The target is a DUF1905 domain-containing protein from Dyella. Its binding site lies mainly on beta strands, with neighbouring loops and a little helix, and the binder is a nanobody.

Target sequence: MNRHRAVAFRAVVQSGQRQWLVPLPFDPISQWSTPARPLWRCGHGHRVRGSLNGRTFSASVVERAGSFWLLLEDSLATAAELAAGQPVDVLLEPDDA

Starting nanobody: QLQLVESGGGLVQPGGSLRLSCEASGFTVSTYSSGWYRQAPGKQRELVAFIFPGGSTYYADSVKGRFTISRDNAKNTVYLQMNSLRPEDTAIYYCATDTKTTVIVIGEPNYWGKGTPVTVSS

Folding the sequences together gives this model.
Amino acid sequence: MNRHRAVAFRAVVQSGQRQWLVPLPFDPISQWSTPARPLWRCGHGHRVRGSLNGRTFSASVVERAGSFWLLLEDSLATAAELAAGQPVDVLLEPDDA
Amino acid sequence: QLQLVESGGGLVQPGGSLRLSCEASGFTVSTYSSGWYRQAPGKQRELVAFIFPGGSTYYADSVKGRFTISRDNAKNTVYLQMNSLRPEDTAIYYCATDTKTTVIVIGEPNYWGKGTPVTVSS
Repeated sequence: MNRHRAVAFRAVVQSGQRQWLVPLPFDPISQWSTPARPLWRCGHGHRVRGSLNGRTFSASVVERAGSFWLLLEDSLATAAELAAGQPVDVLLEPDDA
Repeated sequence: QLQLVESGGGLVQPGGSLRLSCEASGFTVSTYSSGWYRQAPGKQRELVAFIFPGGSTYYADSVKGRFTISRDNAKNTVYLQMNSLRPEDTAIYYCATDTKTTVIVIGEPNYWGKGTPVTVSS
């Protein structure tokens, strides 16, 4: 596991049209030196893994209009009892597998 | 003057337990994110466990289920409870806190303790 690539931050959860979103306060392309890859249903992005309020997950990060967003599955949002506008503690790292 | 002092390291047999302590002085430890890192001989320093101000935690896969990070705010101390120790857990363990940023690149905190050695050997 590449621990030097992990980034920890606090951000505010947003509710999108069909999914939950967390804005990244950093540029993962620059930070991780990895290009976006084709993703099923998400277009292009980065596979990531990490922790949200202590709950582990795998997910995708996508770029939209120059900003980067962590896309959360409904199951994680339910387990973590997320609400739009809620601050969350996030630790992210690339999941290059 | 900000200071972190680790203690609790030592020699232990495989399967044993140790509790590491990191006492902070000069600041309130619960205000910032803190972590335990380790460095084995010839290896890069790696994150072991991490705790956010709000109490959320993260663990490296290699220690998940065996190690627990916690904080005692009254004592201004961060702990690492290490159970089911294995020879590969042998390393110098460091406590670190980042007081300057809210986007924390793991491995780059601005305050580090001196380290406490842990040896797991039969």

Numbering is sequential along each chain and follows no antibody scheme. The nanobody's CDR3 loop pairs its backbone with target A6 and A8, while CDR2 lies against target A8, S51, N53 and D89 to L91. All structures and binding outcomes here are computed, not measured. Each design is built from, and compared with, the best so far, called the reference.

## Design 1: position 58

Problem: Is changing Y to N at position 58 harmful or helpful?

Solution: Helpful, by prediction, and N58 enters the reference. In CDR2, Y58 rests against target S51 and L91. The smaller N58 still touches L91 and hydrogen-bonds to target R3 and S51, which may explain the gain. Contacts also shift elsewhere: binder Q44 and G107 gain hydrogen bonds near the target's N-terminus, while losses include binder D61's salt bridge to target R49.

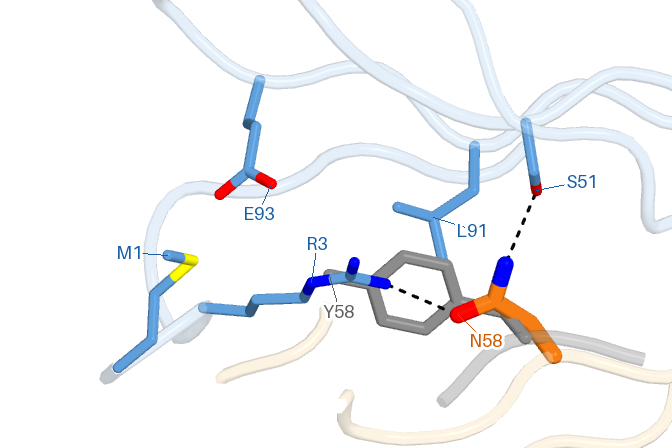
Y to N at position 58, with the old side chain gray, the new one orange, and target residues including R3, S51 and L91 blue. The close-ups each come from a single predicted structure, whose polar contacts are dashed; some don't hold up in repeat predictions, and the text doesn't count them.

## Design 2: position 52

Problem: What is your call on F to W at position 52: keep, cut or indifferent?

Solution: Cut; predicted binding worsens. F52 in CDR2 touches target A8 and D89, and the larger W52 also reaches V90 and L91. The added contacts do not explain the loss.

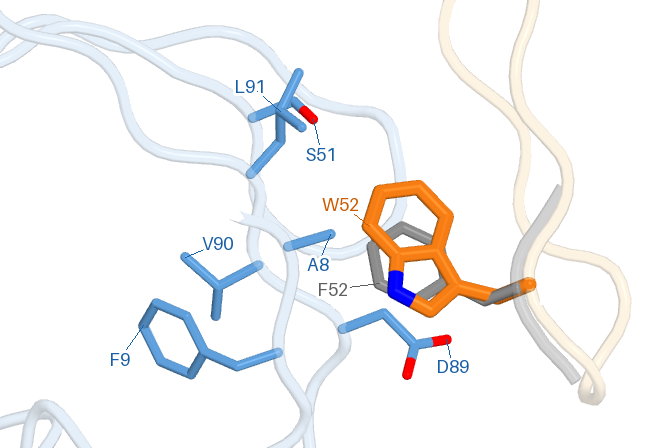
F to W at position 52, beside target A8, D89, V90 and L91.

## Design 3: positions 52, 56 and 58

Problem: Do F to W at position 52, S to T at position 56 and N to Y at position 58 leave binding better or worse than the reference?

Solution: Better, as modelled, and all three carry forward. W52 again spreads across target A8, D89, V90 and L91, but now also hydrogen-bonds to the backbone of target F9. T56 keeps serine's hydrogen bond to target D89 and, with an extra methyl group, also touches target N53. Y58 gives up asparagine's hydrogen bonds to lie against target S51 and L91.

W52 alone fares worse, and Y58 trails N58 in the starting background, so the value of these CDR2 residues seems to depend on their neighbours. No single change can take the credit.

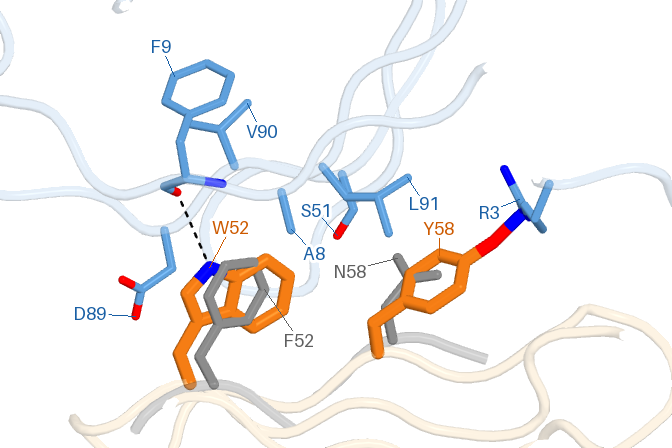
F to W at position 52 and N to Y at position 58, with target F9, S51, D89 and L91.

## Design 4: position 58

Problem: Would you expect Y to M at position 58 to help the nanobody engage the target?

Solution: No, it is predicted to hinder engagement, so Y58 stays. M58 keeps contact with target L91 but trades S51 for R3. Despite new contacts elsewhere, binder W52 loses its hydrogen bond to target F9, which suggests that position 58 influences how the tryptophan sits.

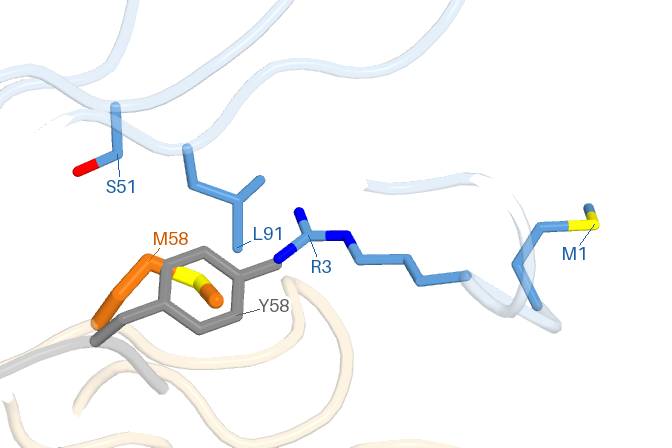
Y to M at position 58, near target R3, S51 and L91.

## Design 5: position 50

Problem: Is F to L at position 50 harmful or helpful?

Solution: Very harmful, the prediction says, and F50 is retained. Its ring, in CDR2, lies against target A8, whereas with leucine the nanobody cannot be placed reliably. A broad, flat ring may cover the small alanine in a way that a branched side chain cannot.

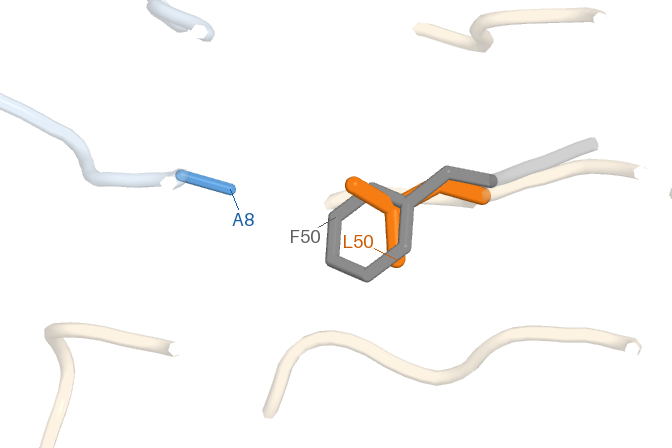
F to L at position 50, next to target A8.

## Design 6: position 102

Problem: Keep, cut or indifferent: how do you judge T to W at position 102?

Solution: Cut; computed binding weakens. T102 in CDR3 only grazes target A8, F9 and R10, and tryptophan does the same. The bulk adds no real packing, though the contacts leave the decline unexplained.

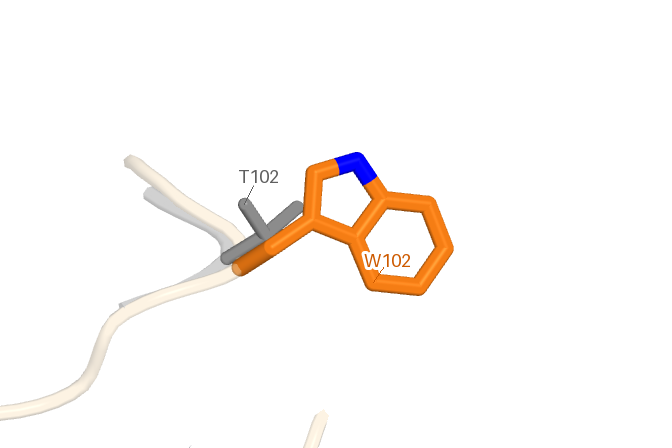
T to W at position 102, with no target residue near enough to draw.

## Design 7: positions 50, 104 and 106

Problem: Is binding better or worse after F to V at position 50, I to F at position 104 and I to D at position 106?

Solution: Far worse, by prediction, and the reference stands. There, F50 touches target A8, while I104 and I106 in CDR3 form backbone hydrogen bonds with target A8 and A6, respectively. The I106 side chain also nestles against target A6 and L91. The variant has no dependable bound structure. Losing the ring at 50 or putting charge on a nonpolar patch could be responsible, but the changes cannot be separated.

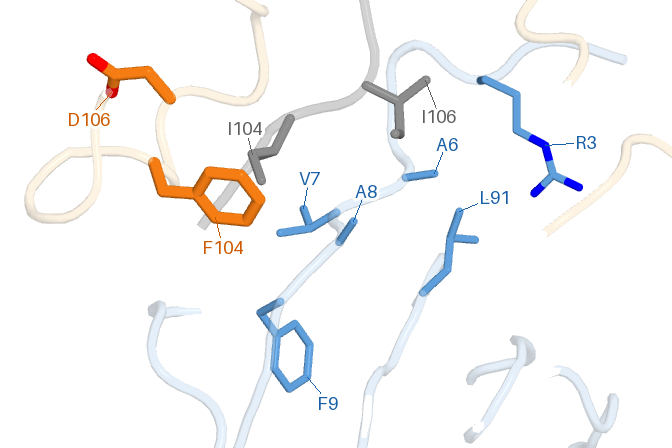
I to F at position 104 and I to D at position 106, overlaid on the reference pose near target A6, A8 and L91.

## Design 8: position 56

Problem: Should T to R at position 56 help engagement?

Solution: No, modelled engagement falls sharply, so T56 remains. Threonine fits against target N53 and D89 and hydrogen-bonds to the latter. Arginine might seem a natural partner for aspartate, yet no convincing complex emerges. It is probably too long for this spot.

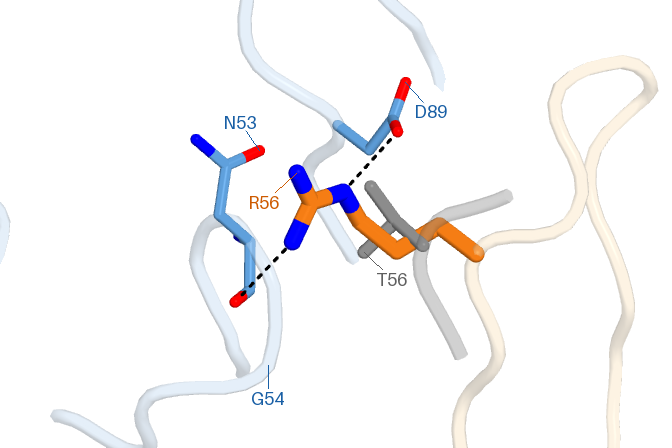
T to R at position 56, beside target N53, G54 and D89.

## Design 9: position 106

Problem: Does I to A at position 106 harm or help?

Solution: It greatly harms predicted binding, and I106 stays. Alanine could in principle keep the backbone hydrogen bond to target A6, but it offers much less surface to target A6 and L91. The binding arrangement becomes uncertain, suggesting that the backbone pairing needs support from hydrophobic packing.

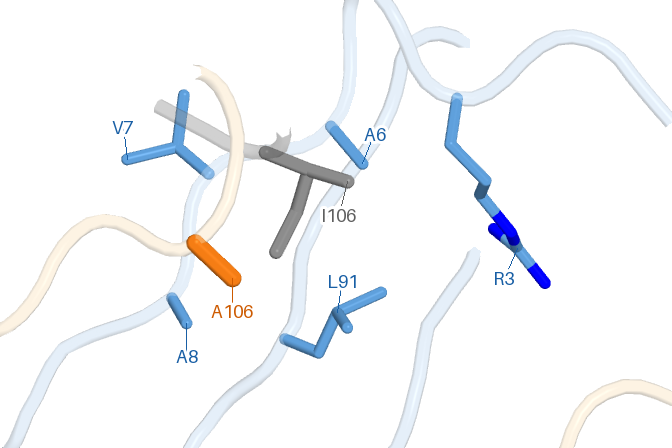
I to A at position 106, overlaid on the reference pose near target A6 and L91.

## Design 10: positions 52, 103 and 105

Problem: Would you keep or cut W to R at position 52, V to F at position 103 and V to W at position 105, or be indifferent?

Solution: Cut; expected binding is far poorer. In the reference, W52 covers the patch around target A8 and V90, V103 touches target P25 and F26, and V105 only brushes target H4, A6 and Q31. The variant cannot be positioned with confidence. Charge at 52 or crowding in CDR3 is a plausible cause, but neither is isolated.

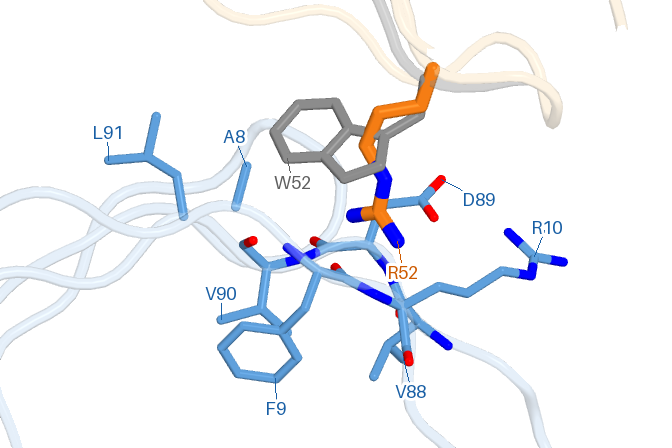
W to R at position 52, overlaid on the reference pose near target A8, F9, D89 and V90.

## Design 11: positions 34, 56 and 105

Problem: With S to M at position 34, T to I at position 56 and V to T at position 105, does the nanobody bind the target better or worse than the reference does?

Solution: Much worse, as computed, and none of the changes is kept. S34 in CDR1 has no consistent target contact and V105 is peripheral, whereas T56 hydrogen-bonds to target D89. Isoleucine lacks the necessary hydroxyl, making it a reasonable suspect, though with three changes and no reliable complex the cause stays open.

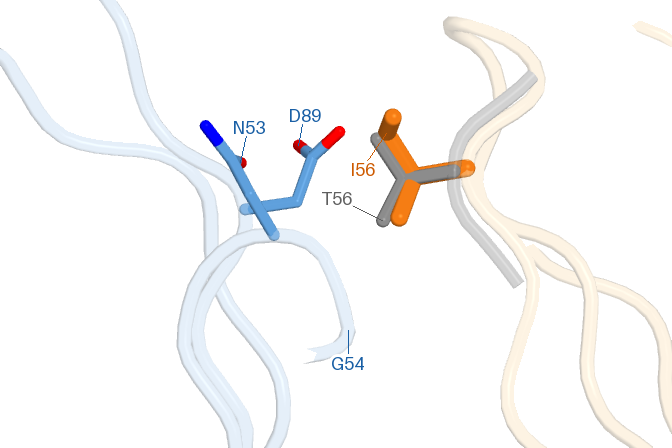
T to I at position 56, with target N53, G54 and D89.

## Design 12: positions 52, 102 and 105

Problem: Would you expect W to L at position 52, T to E at position 102 and V to R at position 105 to aid engagement?

Solution: No, they are predicted to hinder it severely and are dropped. Leucine cannot reproduce W52's broad ring or its hydrogen bond to target F9, and the other changes put charges at the interface's edge. Any of these could contribute, and the variant yields no trustworthy contacts to inspect.

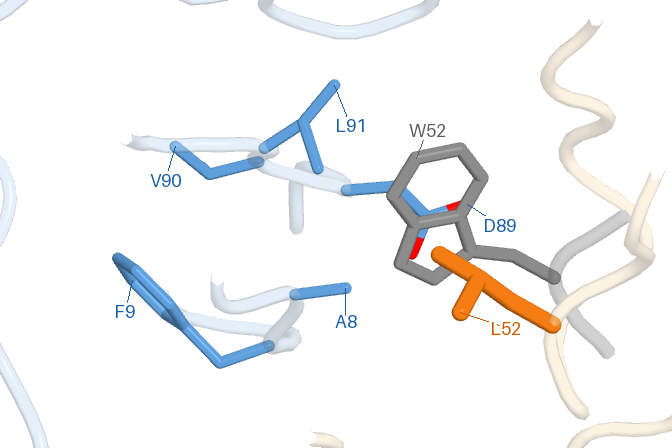
W to L at position 52, beside target A8, F9, D89, V90 and L91.

## Design 13: position 57

Problem: Is T to Y at position 57 harmful or helpful?

Solution: Harmful, as modelled, so T57 stays. Both side chains at this CDR2 position merely skim target G54, and the contacts offer no reason for the loss.

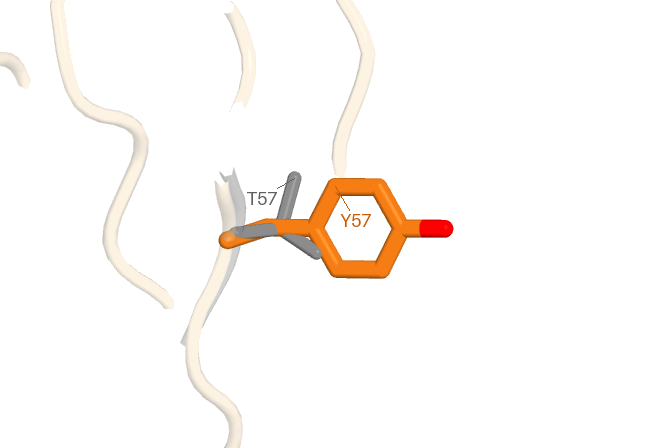
T to Y at position 57, with no target residue close enough to show.

## Design 14: position 106

Problem: What is your call on I to E at position 106: keep, cut or indifferent?

Solution: Cut; predicted binding drops steeply. Glutamate brings a charge where isoleucine meets the nonpolar target A6 and L91, and no clear binding mode remains. Together with the alanine result, this suggests that the position needs both bulk and hydrophobicity.

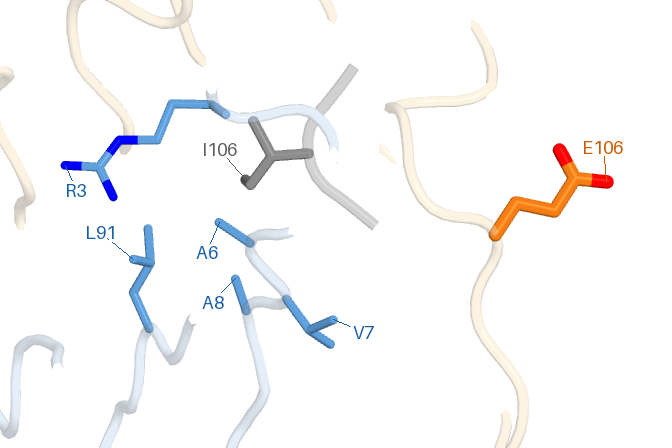
I to E at position 106, overlaid on the reference pose near target R3, A6 and L91.

## Design 15: positions 52, 56 and 58

Problem: Do W to R at position 52, T to R at position 56 and Y to W at position 58 leave binding better or worse?

Solution: Far worse, by computation, and the reference holds. The original residues together cover target A8, S51, N53 and D89 to L91, while the variant finds no credible placement. R56 is very damaging alone and may be explanation enough, so little can be concluded about R52 or W58.

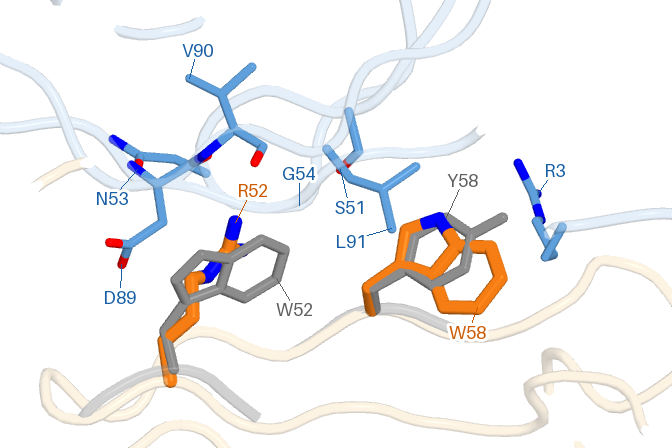
W to R at position 52 and Y to W at position 58, overlaid on the reference pose near target S51, D89 and L91.

## Design 16: position 54

Problem: Would you expect G to S at position 54 to help the nanobody engage the target?

Solution: Yes, it is predicted to help, and S54 joins the reference. Binder G54 in CDR2 makes no lasting target contact. Serine adds a hydrogen bond to target D89, which binder W52 and T56 continue to engage. The gain likely comes from adding a small polar partner without displacing its neighbours.

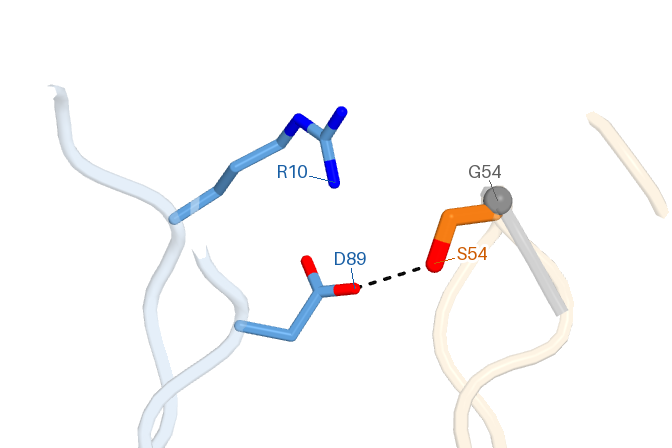
G to S at binder position 54, near target R10 and D89.

## What the target wants

Design 16 is the best overall: QLQLVESGGGLVQPGGSLRLSCEASGFTVSTYSSGWYRQAPGKQRELVAFIWPSGTTYYADSVKGRFTISRDNAKNTVYLQMNSLRPEDTAIYYCATDTKTTVIVIGEPNYWGKGTPVTVSS

It differs from the start by F to W at position 52, G to S at position 54 and S to T at position 56. Its predicted binding is far better than the starting nanobody's, although confidence in the modelled interface is moderate.

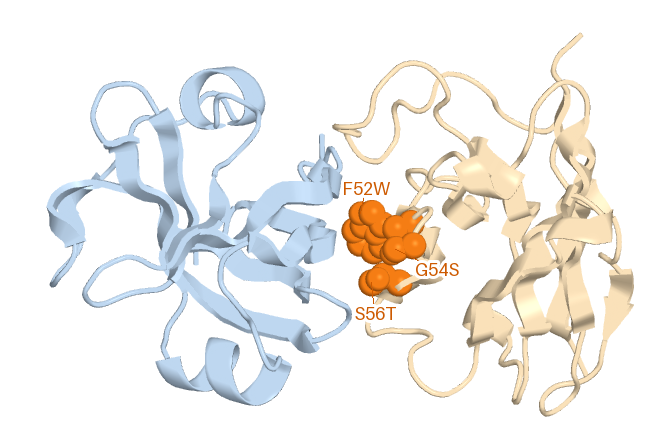
The whole final complex, with the target pale blue, the binder pale orange and the side chains that differ from the start as orange spheres.

The predictions favor a CDR3 that pairs its backbone with target A8 and A6 through positions 104 and 106, with a sizeable hydrophobic side chain such as isoleucine at 106. In CDR2 they favor phenylalanine at 50 over target A8, and small hydroxyl-bearing residues at 54 and 56 to hydrogen-bond with target D89. Tryptophan at 52 and tyrosine at 58, both against target L91, are favored in combination with binder T56.

They argue against leucine at 50, a small or charged residue at 106, arginine at 56, and large aromatic rings at the peripheral positions 57 and 102.